# Tuning a minibinder against a Methyloversatilis Mor domain protein

The target is a Mor transcription activator domain-containing protein from Methyloversatilis: MKEIAAVIGLPACLELVSRWGGRDLYVPETIDRMHPIAFAIGFESAQKLSGEFPSCILSLPIERNATIDLRNELIFKEWKDGASVLRLSHRWGLTRPGIDAVLAKMKEREADARLRSSKPPNDERYPG

The starting design is a 93-residue minibinder: QIKKKPSKGKAKLIYLKQMAQTVRDLRPIVKKALKAGDKEKVKYYKEAMKVWVEELKATKKDAKNFKDPKIIKEIKKEIAKLFKHIKKVLKLQ

In silico complex, binder last:
Amino acid sequence: MKEIAAVIGLPACLELVSRWGGRDLYVPETIDRMHPIAFAIGFESAQKLSGEFPSCILSLPIERNATIDLRNELIFKEWKDGASVLRLSHRWGLTRPGIDAVLAKMKEREADARLRSSKPPNDERYPG
Amino acid sequence: QIKKKPSKGKAKLIYLKQMAQTVRDLRPIVKKALKAGDKEKVKYYKEAMKVWVEELKATKKDAKNFKDPKIIKEIKKEIAKLFKHIKKVLKLQ
């Protein structure tokens, strides 16, 4: 989800999920104005998608899970950028324990991804 | 999840299912554009579906070229459904 939103923006990414959530989406090398994806997210966004993911299958989460995942990714990014738990709680309308749970989940997901890369990472991206 | 270089048959089947969903989504949009008198929007959507019909004919003709018999069968089934659904949209007035 994060990779897709970085390419076409959050509104277009959510539109893809609204239409094809829980299903696979095939992205060809080129997309014209008549392509189903272009009807869903607009021709410009569709061209960006094919430019970054040519000849790819994108497995999209169901809409509810995609919304939660994108929310959690944004919370984690803001925390890495220096936002306090209190600020995140107010901004996202979650309790402080709720924000702590999201951060714990996202830290675990990041740690698992680094182990799979087989690279010994220790990148300090938060104030501390 | 991102999978690169899928088999041609799997890619085609996923594309046909994308098209089917889009046809379902476009039918009420075309109806609304007809009621609004937006002739250019109606023309644009119907023209796209005519292009899709030609793509479907070509895919049906070349379906033997896909490797997996299960995928070939599914592709032909999706194409038959798509022809029916697109025809309903093209007949809207």

The binder's N-terminal strand pairs with the target strand running from S55 to S59. The binder's first helix crosses target residues R19, W20 and R23 to Y26, and both this helix and the second reach a patch formed by target M34, H35, P36 and F39.

Structures and outcomes here are computed rather than measured, with each change in binding reflecting how a structure prediction model rates the variant's interface. Every variant is built on the best design so far, and substitutions always refer to the binder.

## The two helices

The first variant combines I14V and A48L, and is predicted to bind more weakly than the starting design. I14 sits in the first helix against target D24, L25, Y26 and I57, while A48 in the second helix meets target M34 and F39. The model cannot place this variant reliably, so its new contacts are unknown. Valine may underfill one site or leucine crowd the other.

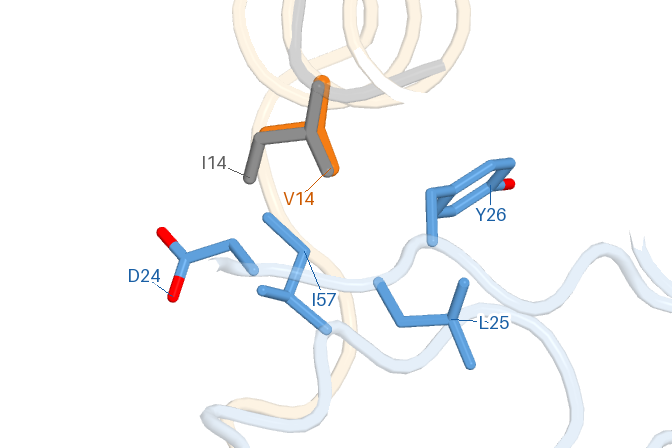
I14V beside target D24, L25, Y26 and I57, with the old side chain gray, the new one orange and target residues blue, as in all the close-ups. Only one of the repeated predictions is pictured each time, with dashes for its possible hydrogen bonds; the discussion ignores those that don't recur across predictions.

Per the model, Q18D with E47D probably lowers affinity sharply. Q18 lies against target W20, L25 and Y26 and hydrogen bonds to the Y26 backbone, whereas E47 only grazes target M34. No dependable complex emerges. Position 18 is my suspect, since aspartate puts a charge in a sheltered spot and cannot donate hydrogen bonds as an amide does, but neither substitution is tested alone.

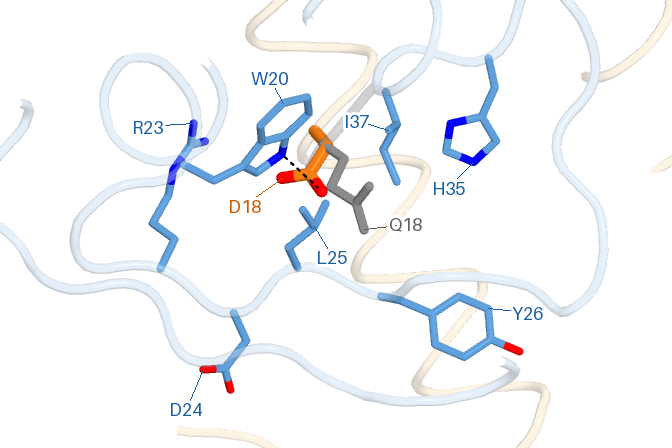
Q18D among target W20, R23, D24, L25, Y26 and H35.

Q21D likely makes the binder neither tighter nor looser, and it is not kept. Both side chains touch target W20, and the hydrogen bond to target R23 becomes a salt bridge. That sounds like an upgrade, but the cost of pulling water off two charges may cancel their attraction.

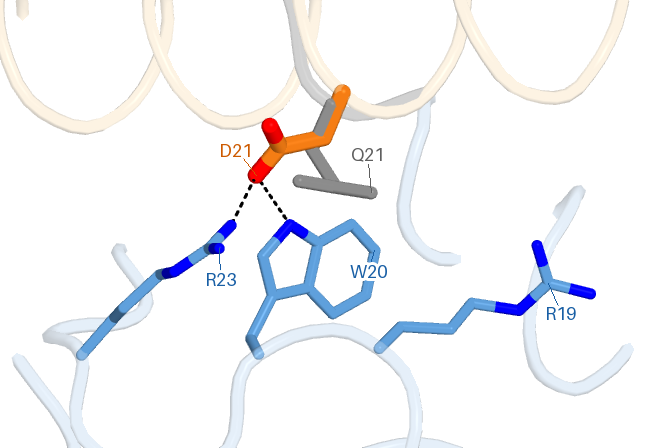
Q21D near target R19, W20 and R23.

Next come T22A and W52R, a pair predicted to bind far more weakly than the starting design. T22 touches target P36 and F39. W52 covers those same residues plus M34, and hydrogen bonds to the M34 backbone. The variant's placement is too uncertain to read. Trading a broad indole for a flexible, charged arginine on this nonpolar patch seems the likelier problem, though the two effects are not separated.

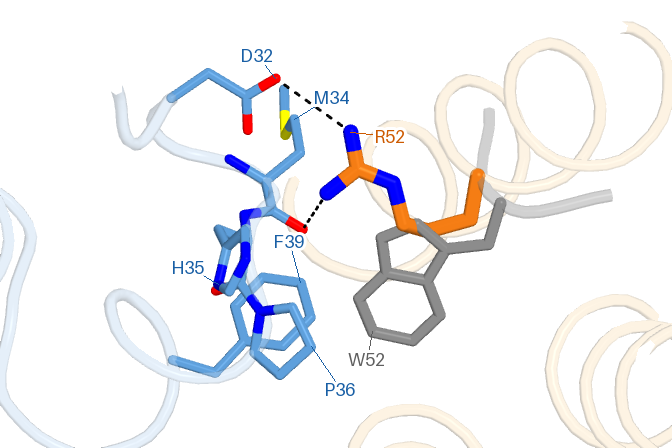
W52R beside target M34, H35, P36 and F39.

According to the model, K10E with A48M probably causes a large drop in affinity. K10 rests against target I57, presumably through its hydrocarbon stem, and glutamate both shortens that stem and reverses the charge. Methionine needs much more room than A48 does beside target M34 and F39. With no trustworthy structure for the variant, either could be responsible.

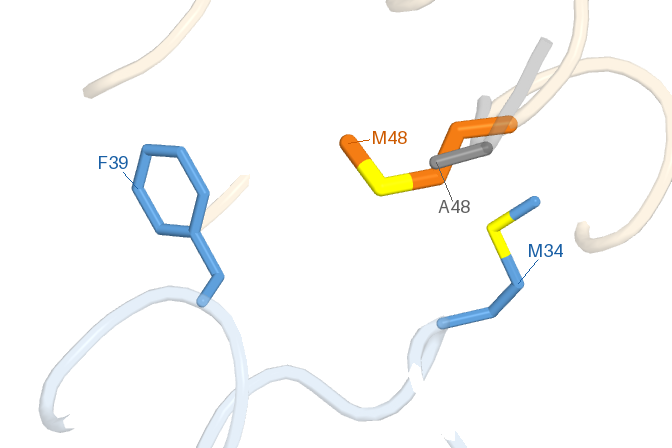
A48M next to target M34 and F39.

## The N-terminal strand

I2E likely makes a far looser binder than the starting design. I2 nestles among target F53, C56 and L58, a hydrophobic cluster beside the paired strands. The model finds no convincing arrangement with glutamate there. Because this is a lone substitution, the inference is fairly direct: the cluster suits a nonpolar side chain and offers little to a carboxylate.

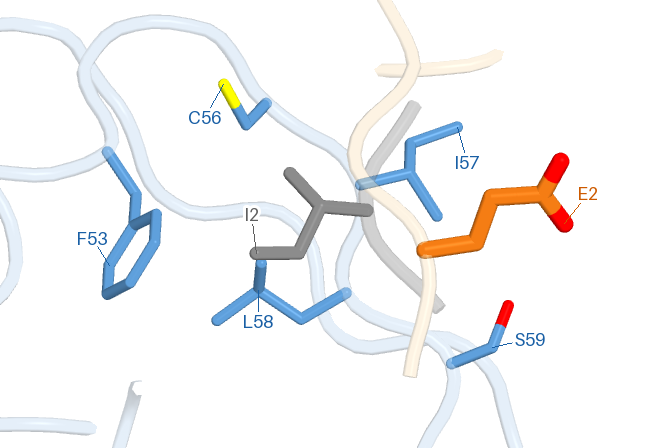
I2E at target F53, C56 and L58, with I57 and S59 alongside.

The variant with K3I and K4R is predicted to bind more strongly, and becomes the best design so far. The contacts hardly explain why. Position 3 keeps its backbone hydrogen bond with target I57, position 4 still touches target C56, and binder T22 loses contact with target F39. Beta-branched isoleucine favors an extended backbone and may steady the strand, but R4 could equally contribute. Both are carried forward.

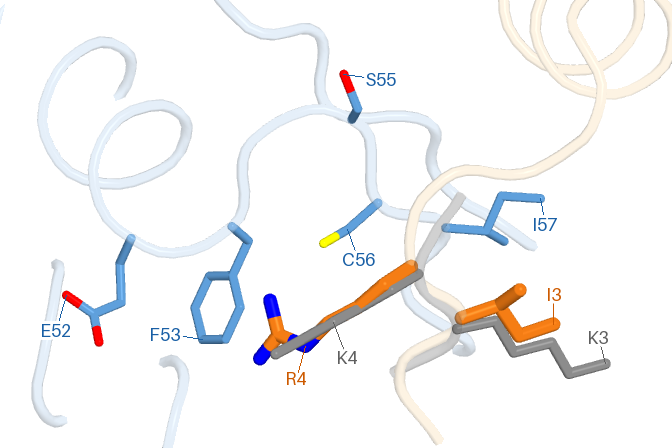
K3I and K4R alongside target E52, F53, S55, C56 and I57.

Per the model, Q1Y probably lowers affinity, so Q1 stays. The backbone hydrogen bond with target S59 survives, and tyrosine adds a contact with that same serine. Nothing here accounts for the decline, a reminder that extra contact need not improve a prediction.

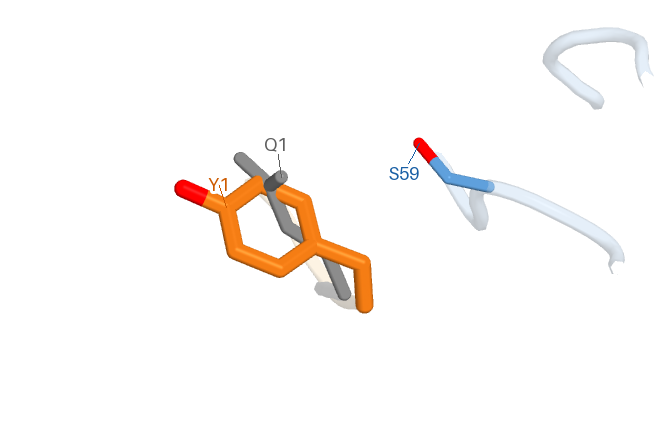
Q1Y next to target S59.

## The first helix and its neighbors

I14N likely makes the binder far looser than the best design so far. I14 bridges target D24, L25 and Y26 on one strand and I57 on another, and with asparagine the model no longer settles on a binding position. A small polar amide is presumably a poor replacement for hydrocarbon wedged against these side chains.

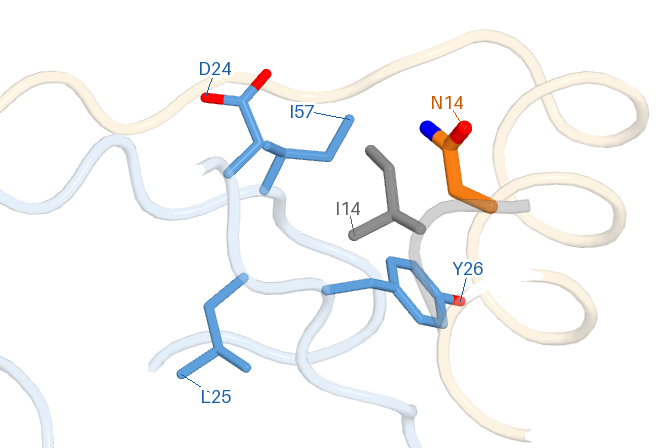
I14N facing target D24, L25, Y26 and I57.

With Q18N, the binder is predicted to bind far more strongly, and this is now the best design so far. Asparagine gives up glutamine's packing against target Y26 but stays in contact with W20 and L25. It keeps the hydrogen bond to the target's Y26 backbone and adds one to the D24 backbone, while its own backbone bonds to target W20.

The shorter amide appears to have the right reach for this strand edge. Aspartate has nearly the same shape, so the earlier Q18D result may reflect its charge and missing donor, with the caveat that E47D came along too.

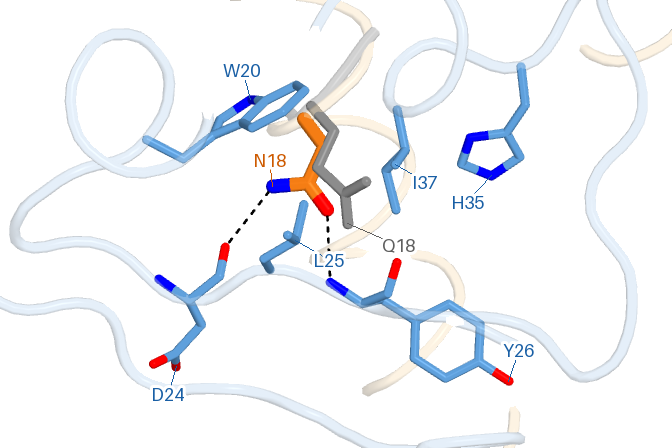
Q18N among target W20, D24, L25, Y26 and H35.

The model suggests that Q21M with Y45L probably does not alter affinity, and neither is adopted. Methionine lies against target W20 and R23 without glutamine's hydrogen bond, and leucine only skims target F39, where Y45 rested. Binder D25 loses its salt bridge with target R19, while binder R24 is no longer near the like charge of target R23. These changes may offset each other, but position 21 again looks tolerant.

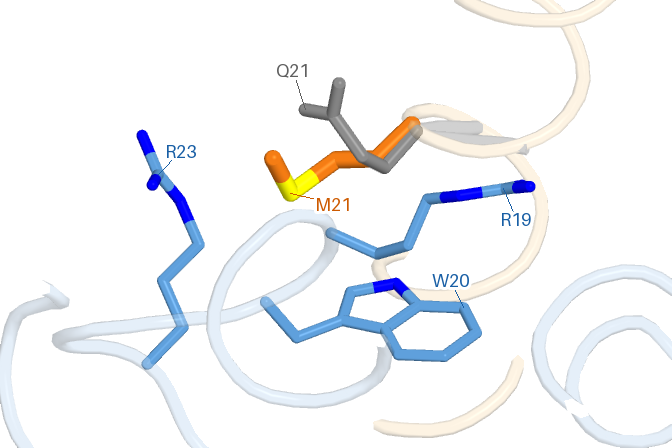
Q21M near target R19, W20 and R23.

## Strand pairing and the helices behind it

R4T with Y15F likely gives a far looser binder. Threonine makes only glancing contact with target S55 and C56, whereas arginine lay against C56. Phenylalanine preserves the contacts of Y15 with target H35 and P36. The visible loss is at position 4, suggesting that a long side chain helps there, although the missing tyrosine hydroxyl could matter too.

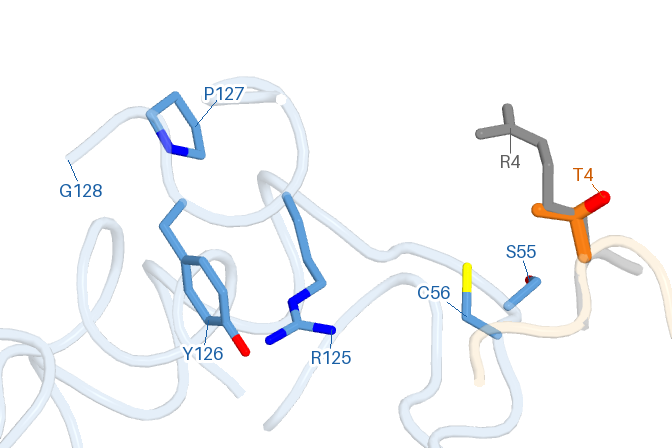
R4T near target S55, C56 and the C-terminal residues R125 to G128.

Combining I3Y and N18Q gives a variant predicted to bind far more weakly than the best design so far. Glutamine keeps the hydrogen bond to the target's Y26 backbone but loses those to D24 and W20, undoing the earlier gain.

The strand also slips by a residue. Binder I2 replaces Q1 as the backbone partner of target S59, and binder R4 pairs with target I57 and forms a salt bridge with target D24. Y3 turns onto target F53 and C56, while I2 leaves C56 and L58. The reversal at 18 could account for much of the drop, so the cost of this slip is unclear.

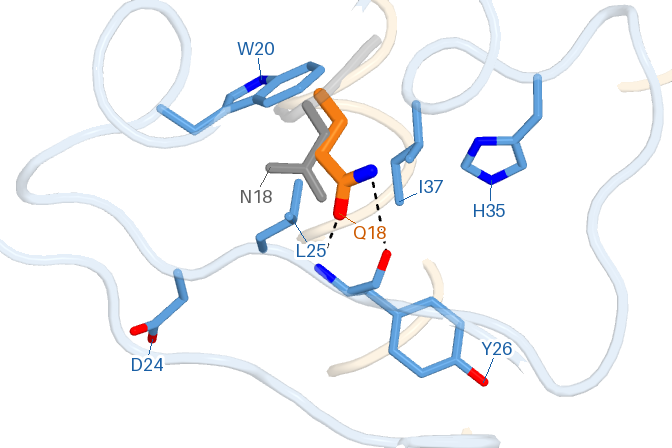
N18Q among target W20, D24, L25, Y26 and H35.

Per the model, Q1Y with I3L probably reduces affinity a great deal. The backbone bonds to target S59 and I57 both hold, each new side chain adds contact with its partner, and binder R24 moves clear of target R23. None of that explains a loss. Q1Y was already unfavorable alone, and leucine's lack of beta branching may compound it.

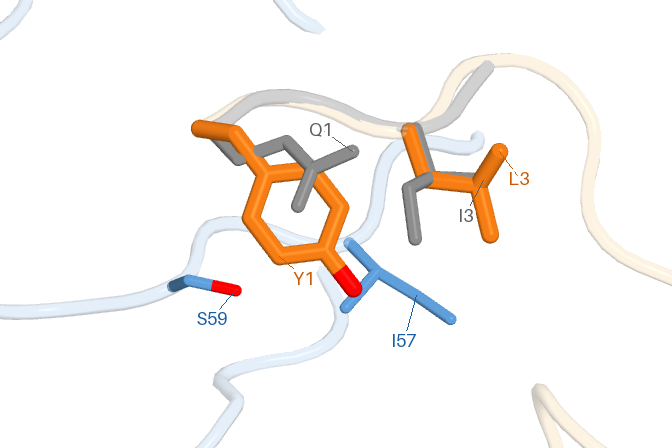
Q1Y and I3L beside target S59 and I57.

## The patch around target M34 and the strand register

T22A with E47K likely makes the binder tighter, and both pass into the new best design so far. Alanine maintains threonine's contact with target P36. Lysine settles against target M34, which glutamate only grazed, and binder V51 now reaches M34 too, although binder Y44 loses its hydrogen bond to the target's R33 backbone.

Alanine's preference for helices and better coverage of M34 are both plausible contributors. The result also points to W52R as the main trouble in the earlier variant containing T22A.

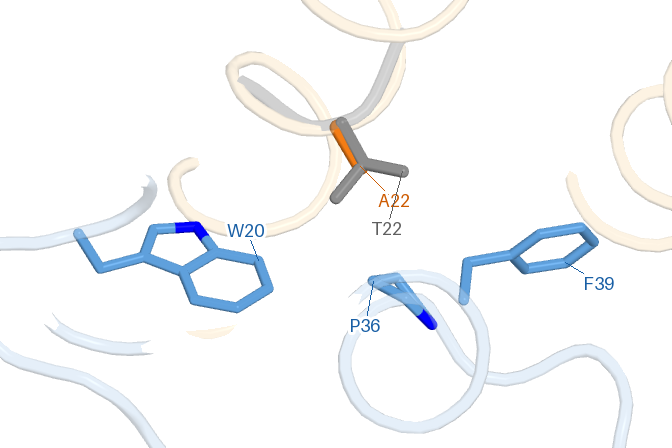
T22A near target W20, P36 and F39.

The variant with I14V and A48V is predicted to bind more weakly than the best design so far. V14 touches the same target residues as I14, with one carbon fewer, and position 48 switches from target F39 to M34. The strand slips again: binder I2 leaves target F53, C56 and L58 to pair with S59, and binder I3 moves onto F53 and C56. Both variants containing I14V fare worse, hinting that isoleucine's full size matters.

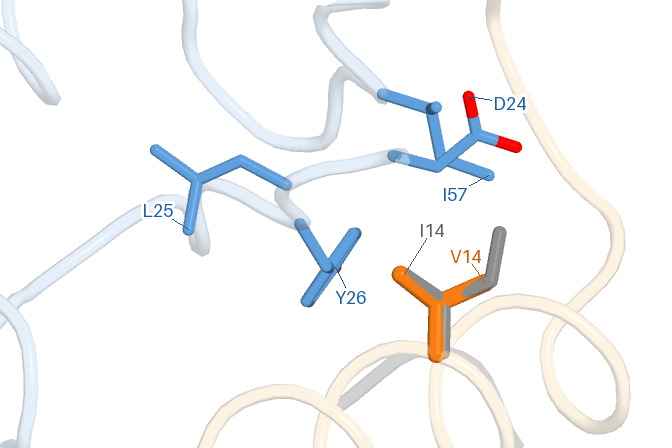
I14V facing target D24, L25, Y26 and I57.

In the model, P28G with A48V probably leaves affinity unchanged, so neither is kept. Position 28, in the first helix, has no consistent target contact as proline or glycine. V48 touches target M34 as well as F39, and binder Q21 gains target R19, but binder Y44 and K47 lose their contacts with F39 and M34 respectively. Valine seems to redistribute the packing at no net cost, which casts more suspicion on I14V in the previous variant, unless P28G is masking a penalty.

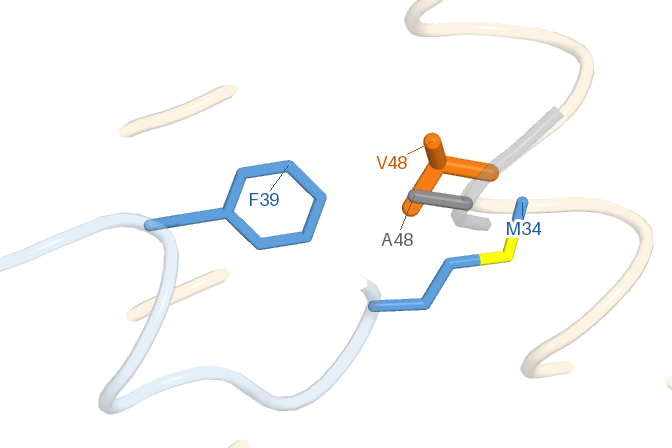
A48V next to target M34 and F39.

Q1S with W52F likely makes the binder far looser. Serine loses the backbone pairing with target S59 and only brushes it. Phenylalanine lacks the indole NH that bonds to the target's M34 backbone, and it also loses contact with target P36, leaving it without a steady partner. The binder shifts on the target, and again I2 pairs with S59 while I3 displaces it from the hydrophobic cluster. Both ends of the interface are disturbed, so the blame cannot be divided.

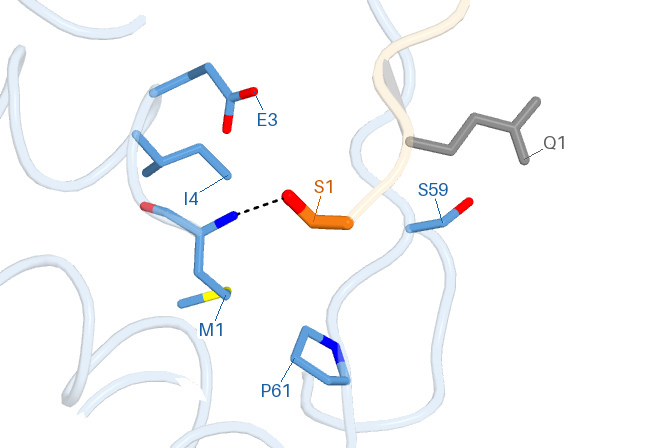
Q1S near target S59, P61, M1, E3 and I4, with the old binder overlaid on the new pose.

## What this target wants

The best design overall carries K3I, K4R, Q18N, T22A and E47K. It has a confidently modelled interface and is predicted to bind far more strongly than the starting design: QIIRKPSKGKAKLIYLKNMAQAVRDLRPIVKKALKAGDKEKVKYYKKAMKVWVEELKATKKDAKNFKDPKIIKEIKKEIAKLFKHIKKVLKLQ

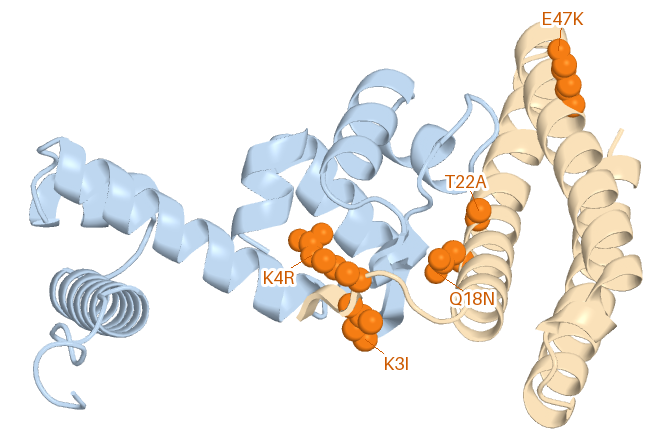
The final complex, with the target pale blue, the binder pale orange and the side chains that differ from the start shown as orange spheres.

The predictions favor a binder strand whose positions 1, 3 and 5 pair with target S59, I57 and S55, placing hydrophobic I2 among target F53, C56 and L58. Isoleucine at 3 and arginine at 4 are favored as a pair. Avoid glutamate at 2 and tyrosine at 1, and be wary of a slipped strand register, which appears here only in variants with weaker predicted binding.

In the first helix, the clearest preferences are nonpolar isoleucine at 14 and asparagine at 18, whose short, neutral amide reaches the target's D24 and Y26 backbone. Variants with valine or asparagine at 14, or aspartate at 18, all fare worse. Position 21 accepts varied chemistry, and a salt bridge there brings no predicted gain.

Over target M34, P36 and F39, the predictions favor keeping W52 for its ring and hydrogen bond donor, alongside the pairing of A22 and K47. Position 48 seems best kept small, as alanine or valine, rather than leucine or methionine. These preferences rest on paired substitutions, so they are less certain than those at positions 2, 14 and 18.